Side chains at the interface of a nanobody and a Bacillota protein

A methionine sits in a short loop between strands of our target, a restriction endonuclease domain-containing protein from Bacillota. Its flexible, nonpolar side chain belongs to a site that also offers aromatic rings and acidic groups. The binder is a nanobody, and we compare a ranked series of its variants. All structures and binding outcomes here are computed, not measured.

Target sequence: MAEEKATVGGKYLEYKGKPLVREGDTICYGDMTDKYVLILEIMSYKEVDGVSVPDDIFIQIINPKNSGDIKNQGSKKGLYDAMGIGLVWLERALM

Starting binder: QLQLVESGGGLVQPGGSLRLSCEASGFTVSSYAVYWYRQAPGKQRELVAFINIIGSAYYADSVKGRFTISRDNAKNTVYLQMNSLRPEDTAIYYCAKPNREGGRGTDYWGKGTPVTVSS

This is the structural model for those sequences.
Amino acid sequence: MAEEKATVGGKYLEYKGKPLVREGDTICYGDMTDKYVLILEIMSYKEVDGVSVPDDIFIQIINPKNSGDIKNQGSKKGLYDAMGIGLVWLERALM
Amino acid sequence: QLQLVESGGGLVQPGGSLRLSCEASGFTVSSYAVYWYRQAPGKQRELVAFINIIGSAYYADSVKGRFTISRDNAKNTVYLQMNSLRPEDTAIYYCAKPNREGGRGTDYWGKGTPVTVSS
Repeated sequence: MAEEKATVGGKYLEYKGKPLVREGDTICYGDMTDKYVLILEIMSYKEVDGVSVPDDIFIQIINPKNSGDIKNQGSKKGLYDAMGIGLVWLERALM
Repeated sequence: QLQLVESGGGLVQPGGSLRLSCEASGFTVSSYAVYWYRQAPGKQRELVAFINIIGSAYYADSVKGRFTISRDNAKNTVYLQMNSLRPEDTAIYYCAKPNREGGRGTDYWGKGTPVTVSS
């Protein structure tokens, strides 16, 4: 499970030893020293019982030193499912 | 006050090109994803493309390979380069900055710039 960690000026989660950080509608997962990282872009939200939740999610596996170097990409509904698929893609890309 | 101002629309023949501009004020374009939508008469708005904070882009299937989104941070402007235009691309084009709350998608819209692709 992700572990929340506090830092000066904010907080981030750590999952399986790598940072999980959200800035706005962009979620980044991975070690910047690795060849690839996972990017989730929240493209839309929907209301569920009066609460706004992420809906359309764009998933990218990219080189953090060159965002035009895209190893894999696609879309999925729901943040949980998008994260799950993204983690599988990232693991494969780092093999 | 947040503002998005689109420009660059016009009348163009099929196969032609246009470059749309979205000049932002009140926020920095590199700090948020910026989206291009379009709406043809009698149709719902549809997402065309976006560029996120790290510079990665998304394109709808209908425009892949023909449209390119880019960002100029010095001018606080996002561009949509539209090549190989077709009559089906006729629409009012809007740039937008997404809303992080609510189920409405993006909250901040420009006024739109009309694009007509016709012989």

Numbering runs sequentially along each chain and follows no antibody scheme. At the start, binder Tyr35 in CDR1 rests on target Met43. CDR2 supplies most of the interface: Phe50 meets target Glu41, Met43 and Phe58; Asn52 meets target Glu41; Ile53 meets target Glu23 and Thr26; Ile54 meets target Ile39; Ser56 hydrogen-bonds to target Gln60; and Tyr58 lies against target Phe58. In CDR3, Arg100 touches target Gly24. Each variant is built on the best design so far, the baseline, and compared with it. Substitutions always refer to the binder.

We begin with p.Ile54Leu + p.Ser56Gln + p.Pro98His, and the predicted verdict is detrimental. In the baseline, these positions respectively contact target Ile39, bond to target Gln60 and graze target Asp25. The variant cannot be placed reliably on the target, and with three simultaneous changes we cannot assign blame. The starting design stays.

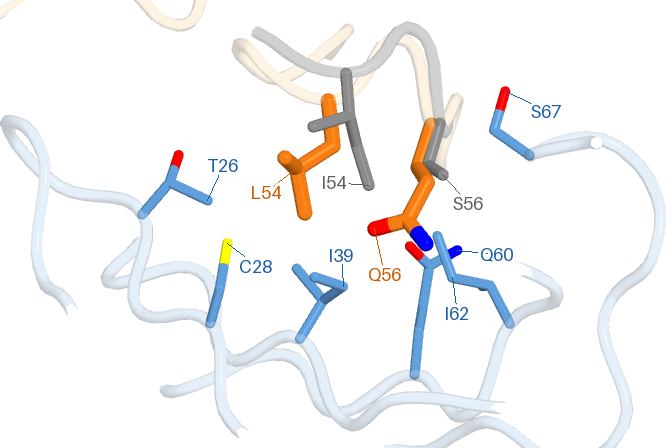
The p.Ile54Leu and p.Ser56Gln substitutions are laid onto the earlier pose, with old side chains gray, new ones orange, and target residues, including Ile39 and Gln60, blue. Dashes in these pictures mark polar contacts in a single prediction; the description keeps to bonds found in a majority of the models.

In the p.Tyr58Trp variant, the binder's predicted hold on the target is weaker. Binder Tyr58 lies against target Phe58, whereas tryptophan yields no dependable pose. Both side chains are aromatic, so the larger ring system or the missing hydroxyl may be the difficulty. We keep tyrosine.

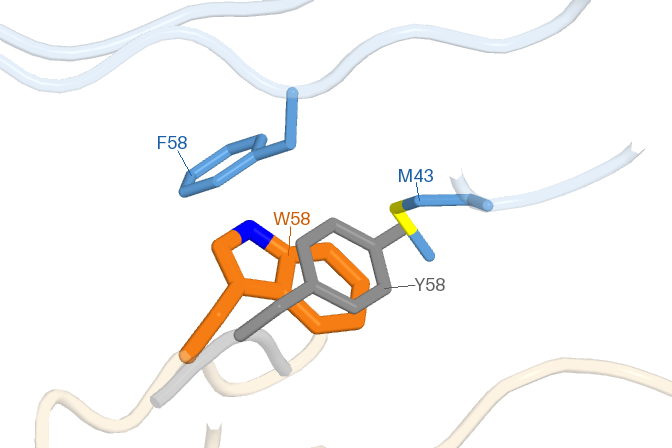
The p.Tyr58Trp substitution appears beside target Met43 and Phe58.

With p.Asn99Arg in place, the binder is expected to bind as before. Neither residue at this CDR3 position makes a lasting target contact, so the added positive charge presumably has no partner. The baseline is unchanged.

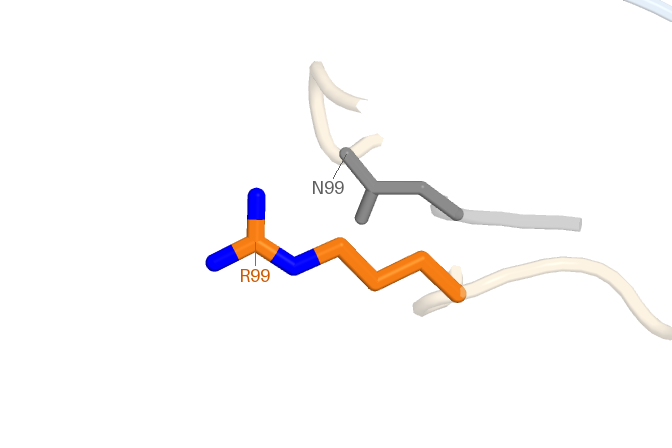
The p.Asn99Arg substitution is shown with no target residue near enough to draw.

In a word, the prediction for p.Phe50Ile + p.Ser56Pro + p.Arg100Asp is worse. The binder gives up a ring against target Glu41, Met43 and Phe58 and a hydroxyl bonded to target Gln60, while reversing a charge beside target Gly24, in an acidic stretch. Any of these could matter, and no trustworthy pose emerges to separate them. None is kept.

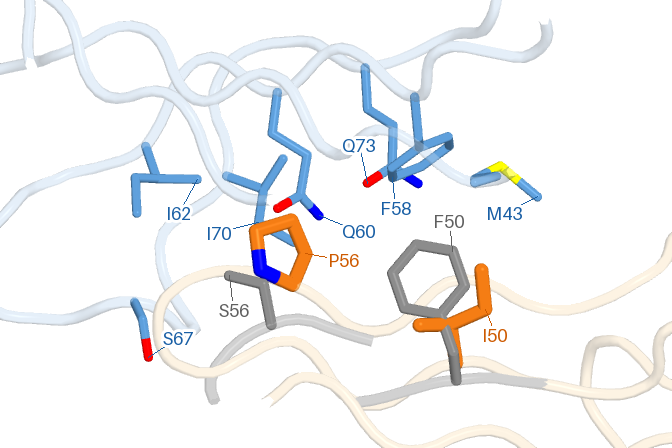
The p.Phe50Ile and p.Ser56Pro substitutions are laid onto the earlier pose near target Met43, Phe58 and Gln60.

If the binder takes on p.Pro98Lys, its engagement is predicted to be preserved. This CDR3 proline grazes target Asp25, and lysine only brushes target Asp25 and Met43. Nearby, binder Arg100 exchanges its contact with target Gly24 for backbone hydrogen bonds to target Asp25 and Tyr45. The rearrangement brings no apparent net benefit, so proline stays.

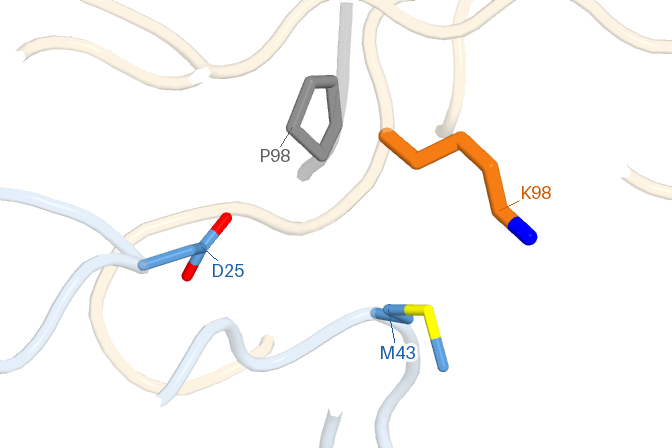
The p.Pro98Lys substitution appears with target Asp25 and Met43.

For p.Ile54Asn, the computed verdict is detrimental. Isoleucine makes a nonpolar contact with target Ile39, and the asparagine variant has no reliable placement. A polar amide is probably a poor partner for that hydrocarbon surface, since it would shed water without gaining hydrogen bonds in return. We retain isoleucine.

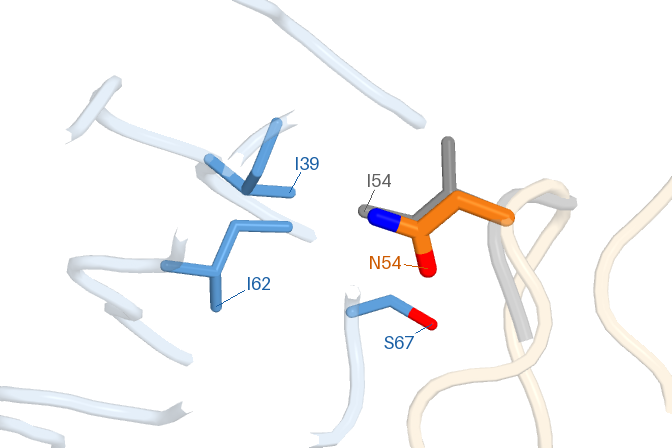
The p.Ile54Asn substitution is laid onto the earlier pose near target Ile39, Ile62 and Ser67.

In the p.Asp107Phe variant, the modelled hold is stronger. The CDR3 aspartate has no stable target contact, and phenylalanine only skims target Met43. Other gains lie along the loop: binder Pro98 settles against target Asp25, while binder Arg100 meets target Tyr45 and makes a backbone hydrogen bond to target Ser52. The benefit may therefore be indirect, through loop positioning or removal of a negative charge. This becomes the baseline.

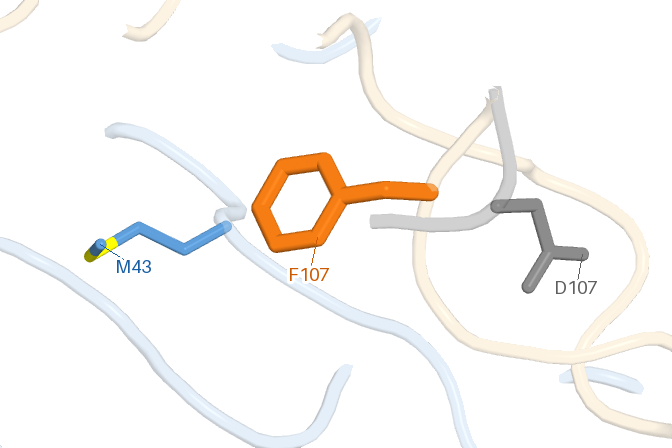
The p.Asp107Phe substitution appears by target Met43, with the old binder laid onto the new pose.

Once p.Tyr32Phe + p.Phe50Leu + p.Gly103Arg is introduced, the binder is predicted to bind far more loosely. Binder Tyr32 and Gly103 lightly touch target Asp25 and Glu47, respectively, whereas binder Phe50 presses on target Glu41 and Phe58. Losing that ring is a plausible cause, but the variant gives no credible pose and isolates nothing. The baseline stands.

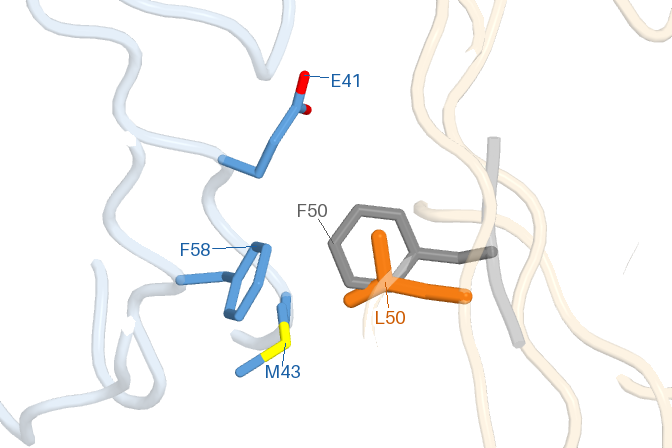
The p.Phe50Leu substitution appears with target Glu41, Met43 and Phe58.

Summed up briefly, p.Tyr35Glu + p.Phe50Tyr + p.Asn52Asp is computed to be far worse. In the baseline, binder Tyr35 covers target Met43, binder Phe50 meets target Glu41 and Phe58, and binder Asn52 hydrogen-bonds to that same glutamate. The variant's placement is uncertain. Two new carboxylates near an acidic residue suggest repulsion, although the added hydroxyl could also contribute. We discard all three.

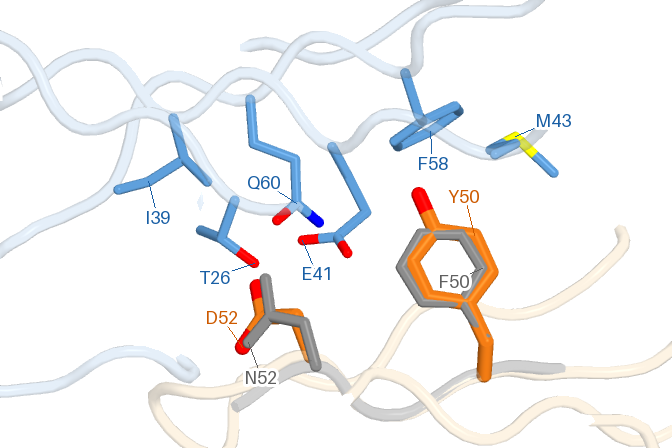
The p.Phe50Tyr and p.Asn52Asp substitutions are laid onto the earlier pose near target Glu41, Met43 and Phe58.

If the binder acquires p.Pro98Leu, its engagement is expected to be preserved. Leucine keeps proline's contact with target Asp25 and adds target Met43 and Tyr45. However, binder Asn52 loses its hydrogen bond to target Glu41, and binder Arg100 loses its contacts with target Gly24 and Ser52 while approaching the like-charged target Arg22. Gains and losses seem to cancel, and proline remains.

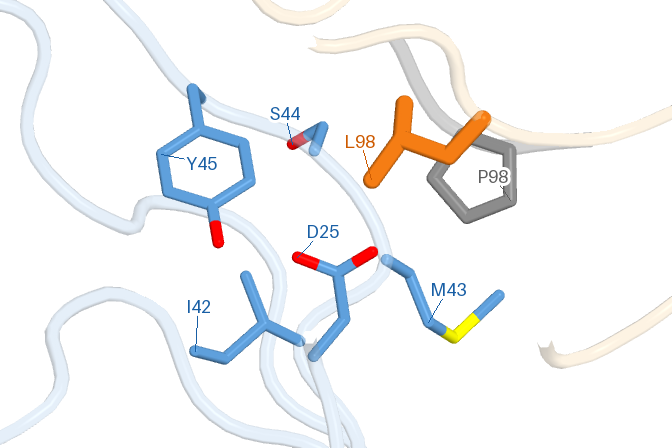
The p.Pro98Leu substitution appears with target Asp25, Met43 and Tyr45.

For p.Pro98Arg, the predicted verdict is detrimental. Where proline simply rests on target Asp25, arginine adds a salt bridge to it, contacts target Tyr45 and bonds to the backbone of target Met43. Yet binder Arg100 loses its own salt bridge and its packing on target Asp25 and Tyr45. The two arginines appear to compete for partners, so we keep the baseline.

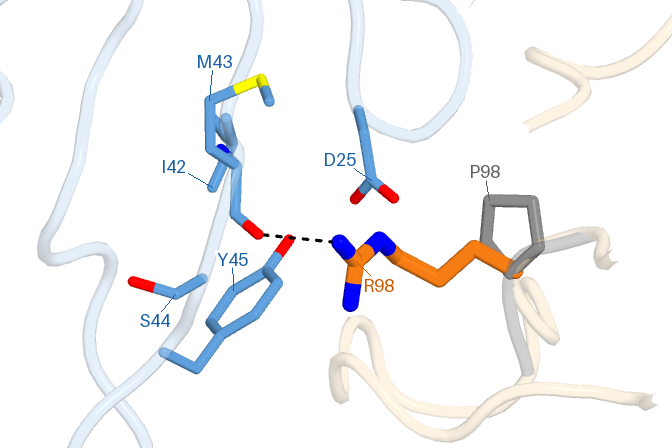
The p.Pro98Arg substitution appears near target Asp25, Met43 and Tyr45, with the old binder laid onto the new pose.

In the p.Ala57Ile variant, the computed hold is stronger. Both residues at this CDR2 position make the same backbone hydrogen bond to target Gln60, so the contacts do not explain the gain. One possibility is that a beta-branched side chain steadies an extended backbone. Binder Ile57 joins Phe107 in the baseline.

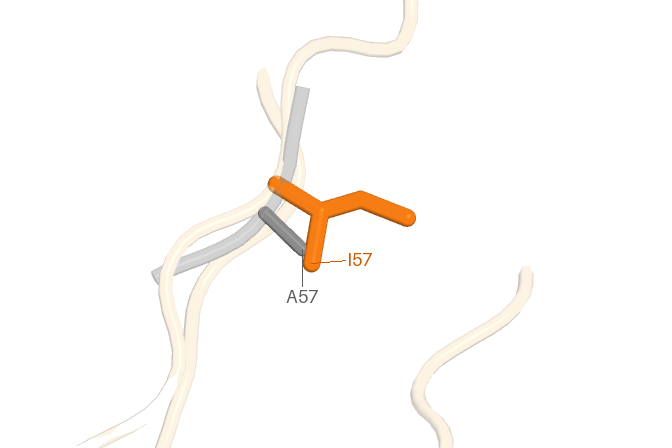
The p.Ala57Ile substitution is shown with no target residue within drawing distance.

With p.Gly102Arg introduced, the binder is expected to bind more loosely. This CDR3 glycine makes a backbone hydrogen bond to target Ser52, whereas arginine merely brushes target Glu47. Binder Arg100 also loses its backbone bond to target Ser52, suggesting that the loop sits less well against that strand. The substitution is dropped.

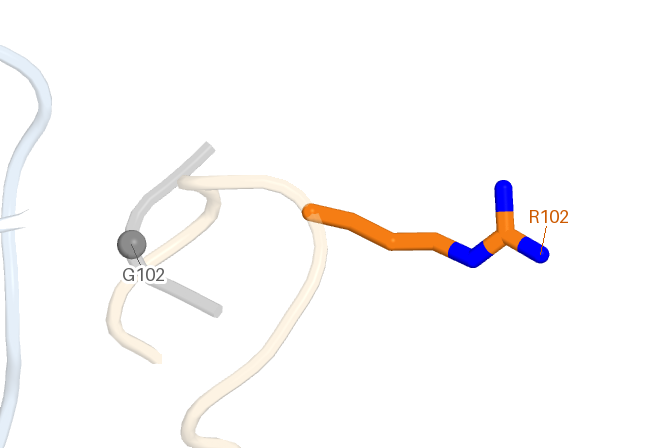
The p.Gly102Arg substitution is shown with the old binder laid onto the new pose and no target residue near enough to draw.

In a word, the prediction for p.Ser56Val + p.Gly102Tyr + p.Gly103Gln is better. Valine trades serine's bond to target Gln60 for nonpolar contact with target Ile62. Tyrosine preserves the backbone bond to target Ser52 and spreads over target Lys46, Glu47 and Ser52. Glutamine finds no steady partner, where glycine grazed target Glu47.

There are losses too: binder Ile54 leaves target Ile39, binder Gly55 loses a backbone bond to target Ser67, and binder Pro98 eases away from target Asp25. The new packing plausibly outweighs them, though this comparison cannot apportion credit. All three substitutions enter the baseline.

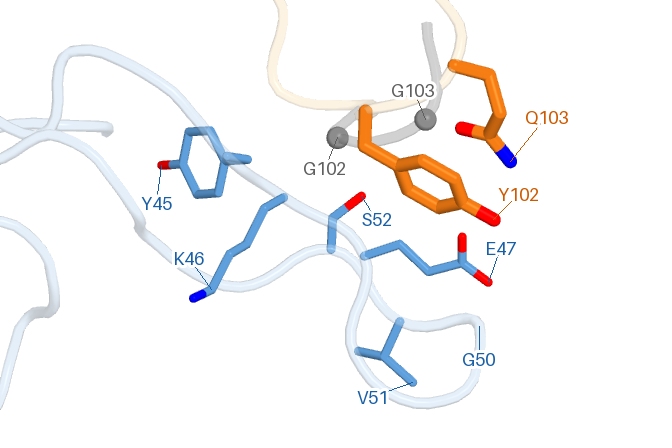
The p.Gly102Tyr and p.Gly103Gln substitutions appear with target Lys46, Glu47 and Ser52.

If this updated binder takes on p.Pro98Leu, its predicted engagement is again preserved. Proline only skims target Asp25 and Met43, while leucine packs against both and against target Tyr45. Meanwhile binder Arg100 loses its packing on target Asp25 and Tyr45, as does binder Asn52 on target Glu41. Contact seems merely redistributed, and the baseline stays.

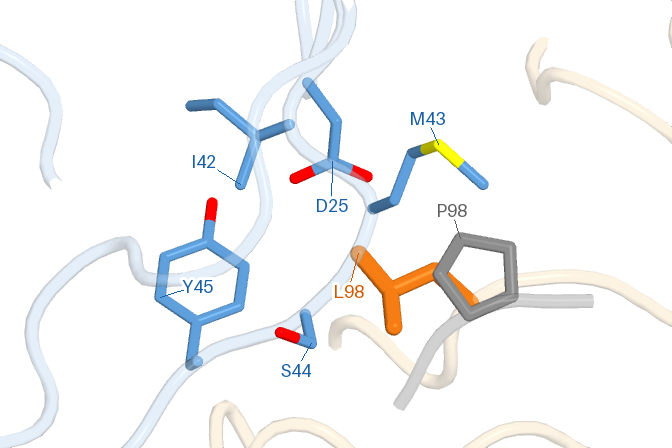
The p.Pro98Leu substitution is drawn beside target Asp25 and the stretch from Ile42 to Tyr45.

For the reversion p.Val56Ser, the modelled verdict is detrimental. Serine recovers the hydrogen bond to target Gln60 but gives up target Ile62. This isolates one member of the earlier trio and supports keeping valine. Covering nonpolar surface is probably worth more here than a hydrogen bond that water could also supply.

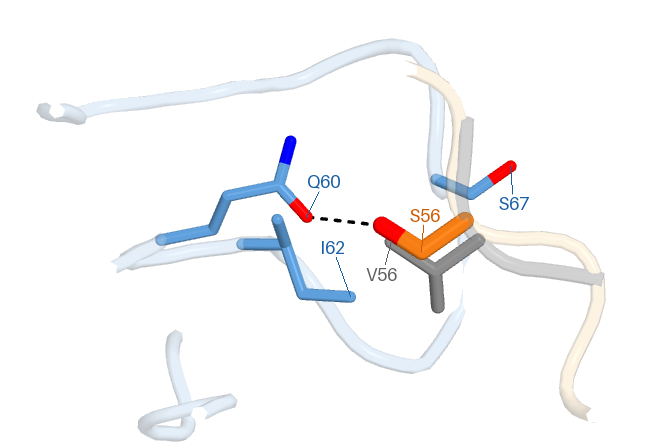
The p.Val56Ser substitution appears with target Gln60, Ile62 and Ser67.

In the p.Asn52His variant, the predicted hold is far weaker. Asparagine both packs against target Glu41 and hydrogen-bonds to it, while histidine leaves no convincing pose. Histidine can donate a hydrogen bond too, so the likely problem is the bulk or geometry of its ring. Asparagine is retained.

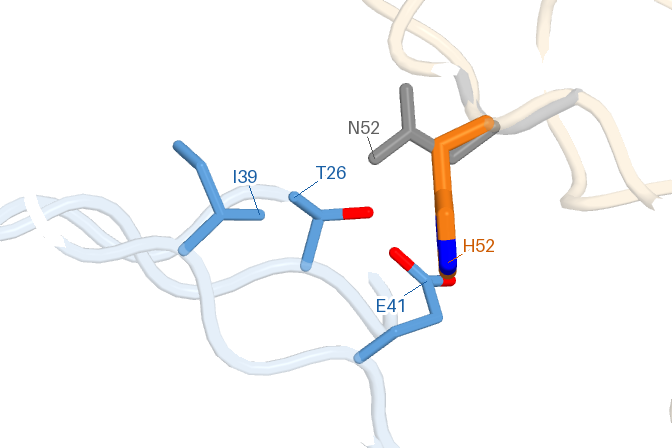
The p.Asn52His substitution is laid onto the earlier pose near target Thr26, Ile39 and Glu41.

Once p.Pro98Ser is introduced, the binder is computed to bind far more loosely. Serine replaces light contacts with target Asp25 and Met43 by a hydrogen bond to that aspartate, and binder Phe107 settles onto target Met43. However, binder Tyr102 loses its packing on target Lys46 and its backbone bond to target Ser52, and binder Thr106 leaves target Ser44. A local gain apparently disturbs the rest of CDR3, so proline stays.

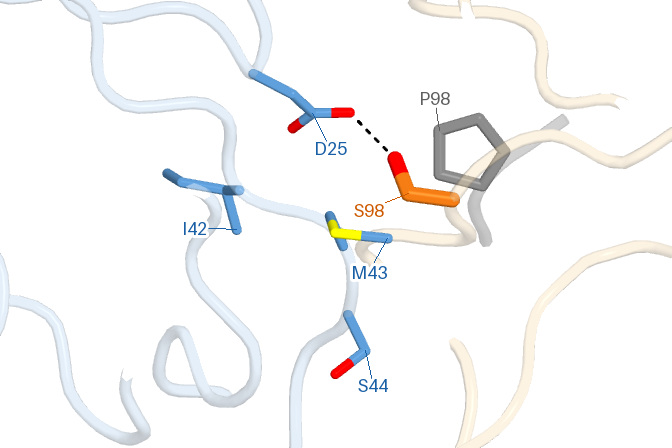
The p.Pro98Ser substitution appears with target Asp25, Met43 and Ser44.

The one-word prediction for p.Val56Asn is worse. Like serine, asparagine bonds to target Gln60 instead of resting on target Ile62. Binder Pro98 gains packing on target Asp25, but binder Arg100 loses its backbone bond to target Ser52. This again suggests a nonpolar preference at binder position 56, and valine remains.

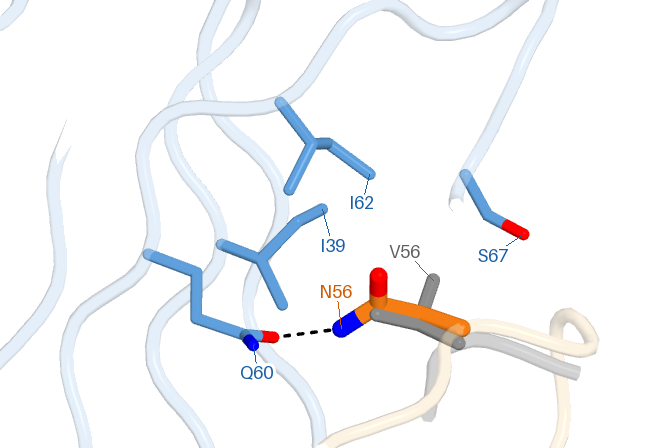
The p.Val56Asn substitution appears with target Ile39, Gln60 and Ile62.

The best design overall is p.Ser56Val + p.Ala57Ile + p.Gly102Tyr + p.Gly103Gln + p.Asp107Phe. It ranks far above the start in the predictions, and its interface is modelled with moderate confidence.

Final binder: QLQLVESGGGLVQPGGSLRLSCEASGFTVSSYAVYWYRQAPGKQRELVAFINIIGVIYYADSVKGRFTISRDNAKNTVYLQMNSLRPEDTAIYYCAKPNREYQRGTFYWGKGTPVTVSS

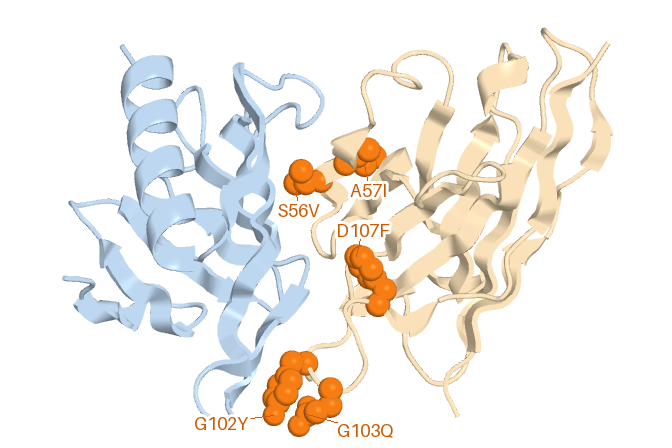
The whole final complex shows the target in pale blue and the binder in pale orange, with side chains that differ from the start as orange spheres.

What, then, does this target want? Around target Glu41, Met43 and Phe58, the predictions favor keeping the binder's aromatic Tyr35, Phe50 and Tyr58, with a compact, neutral amide at position 52. The evidence for binder positions 35 and 50 comes only from contacts and combined substitutions. Elsewhere in CDR2 they favor branched nonpolar side chains: Ile53 and Ile54 against target Thr26, Val56 against target Ile62, and Ile57, whose backbone bonds to target Gln60.

In CDR3, the favored design has Arg100 paired with target Asp25 and lying on target Tyr45, Tyr102 across target Lys46 and Glu47, and backbone bonds from both to target Ser52. Binder Thr106 rests on target Ser44, and phenylalanine is preferred to aspartate at binder position 107. Lysine and leucine are tolerated at binder position 98, but neither improves on proline.

On the binder, the predictions argue against histidine at 52, asparagine at 54, small polar residues at 56, tryptophan at 58, serine or arginine at 98, arginine at 102 and, more tentatively, new acidic groups near target Glu41. They also favor judging the interface as a whole, because a new hydrogen bond or salt bridge can cost more among its neighbors than it contributes.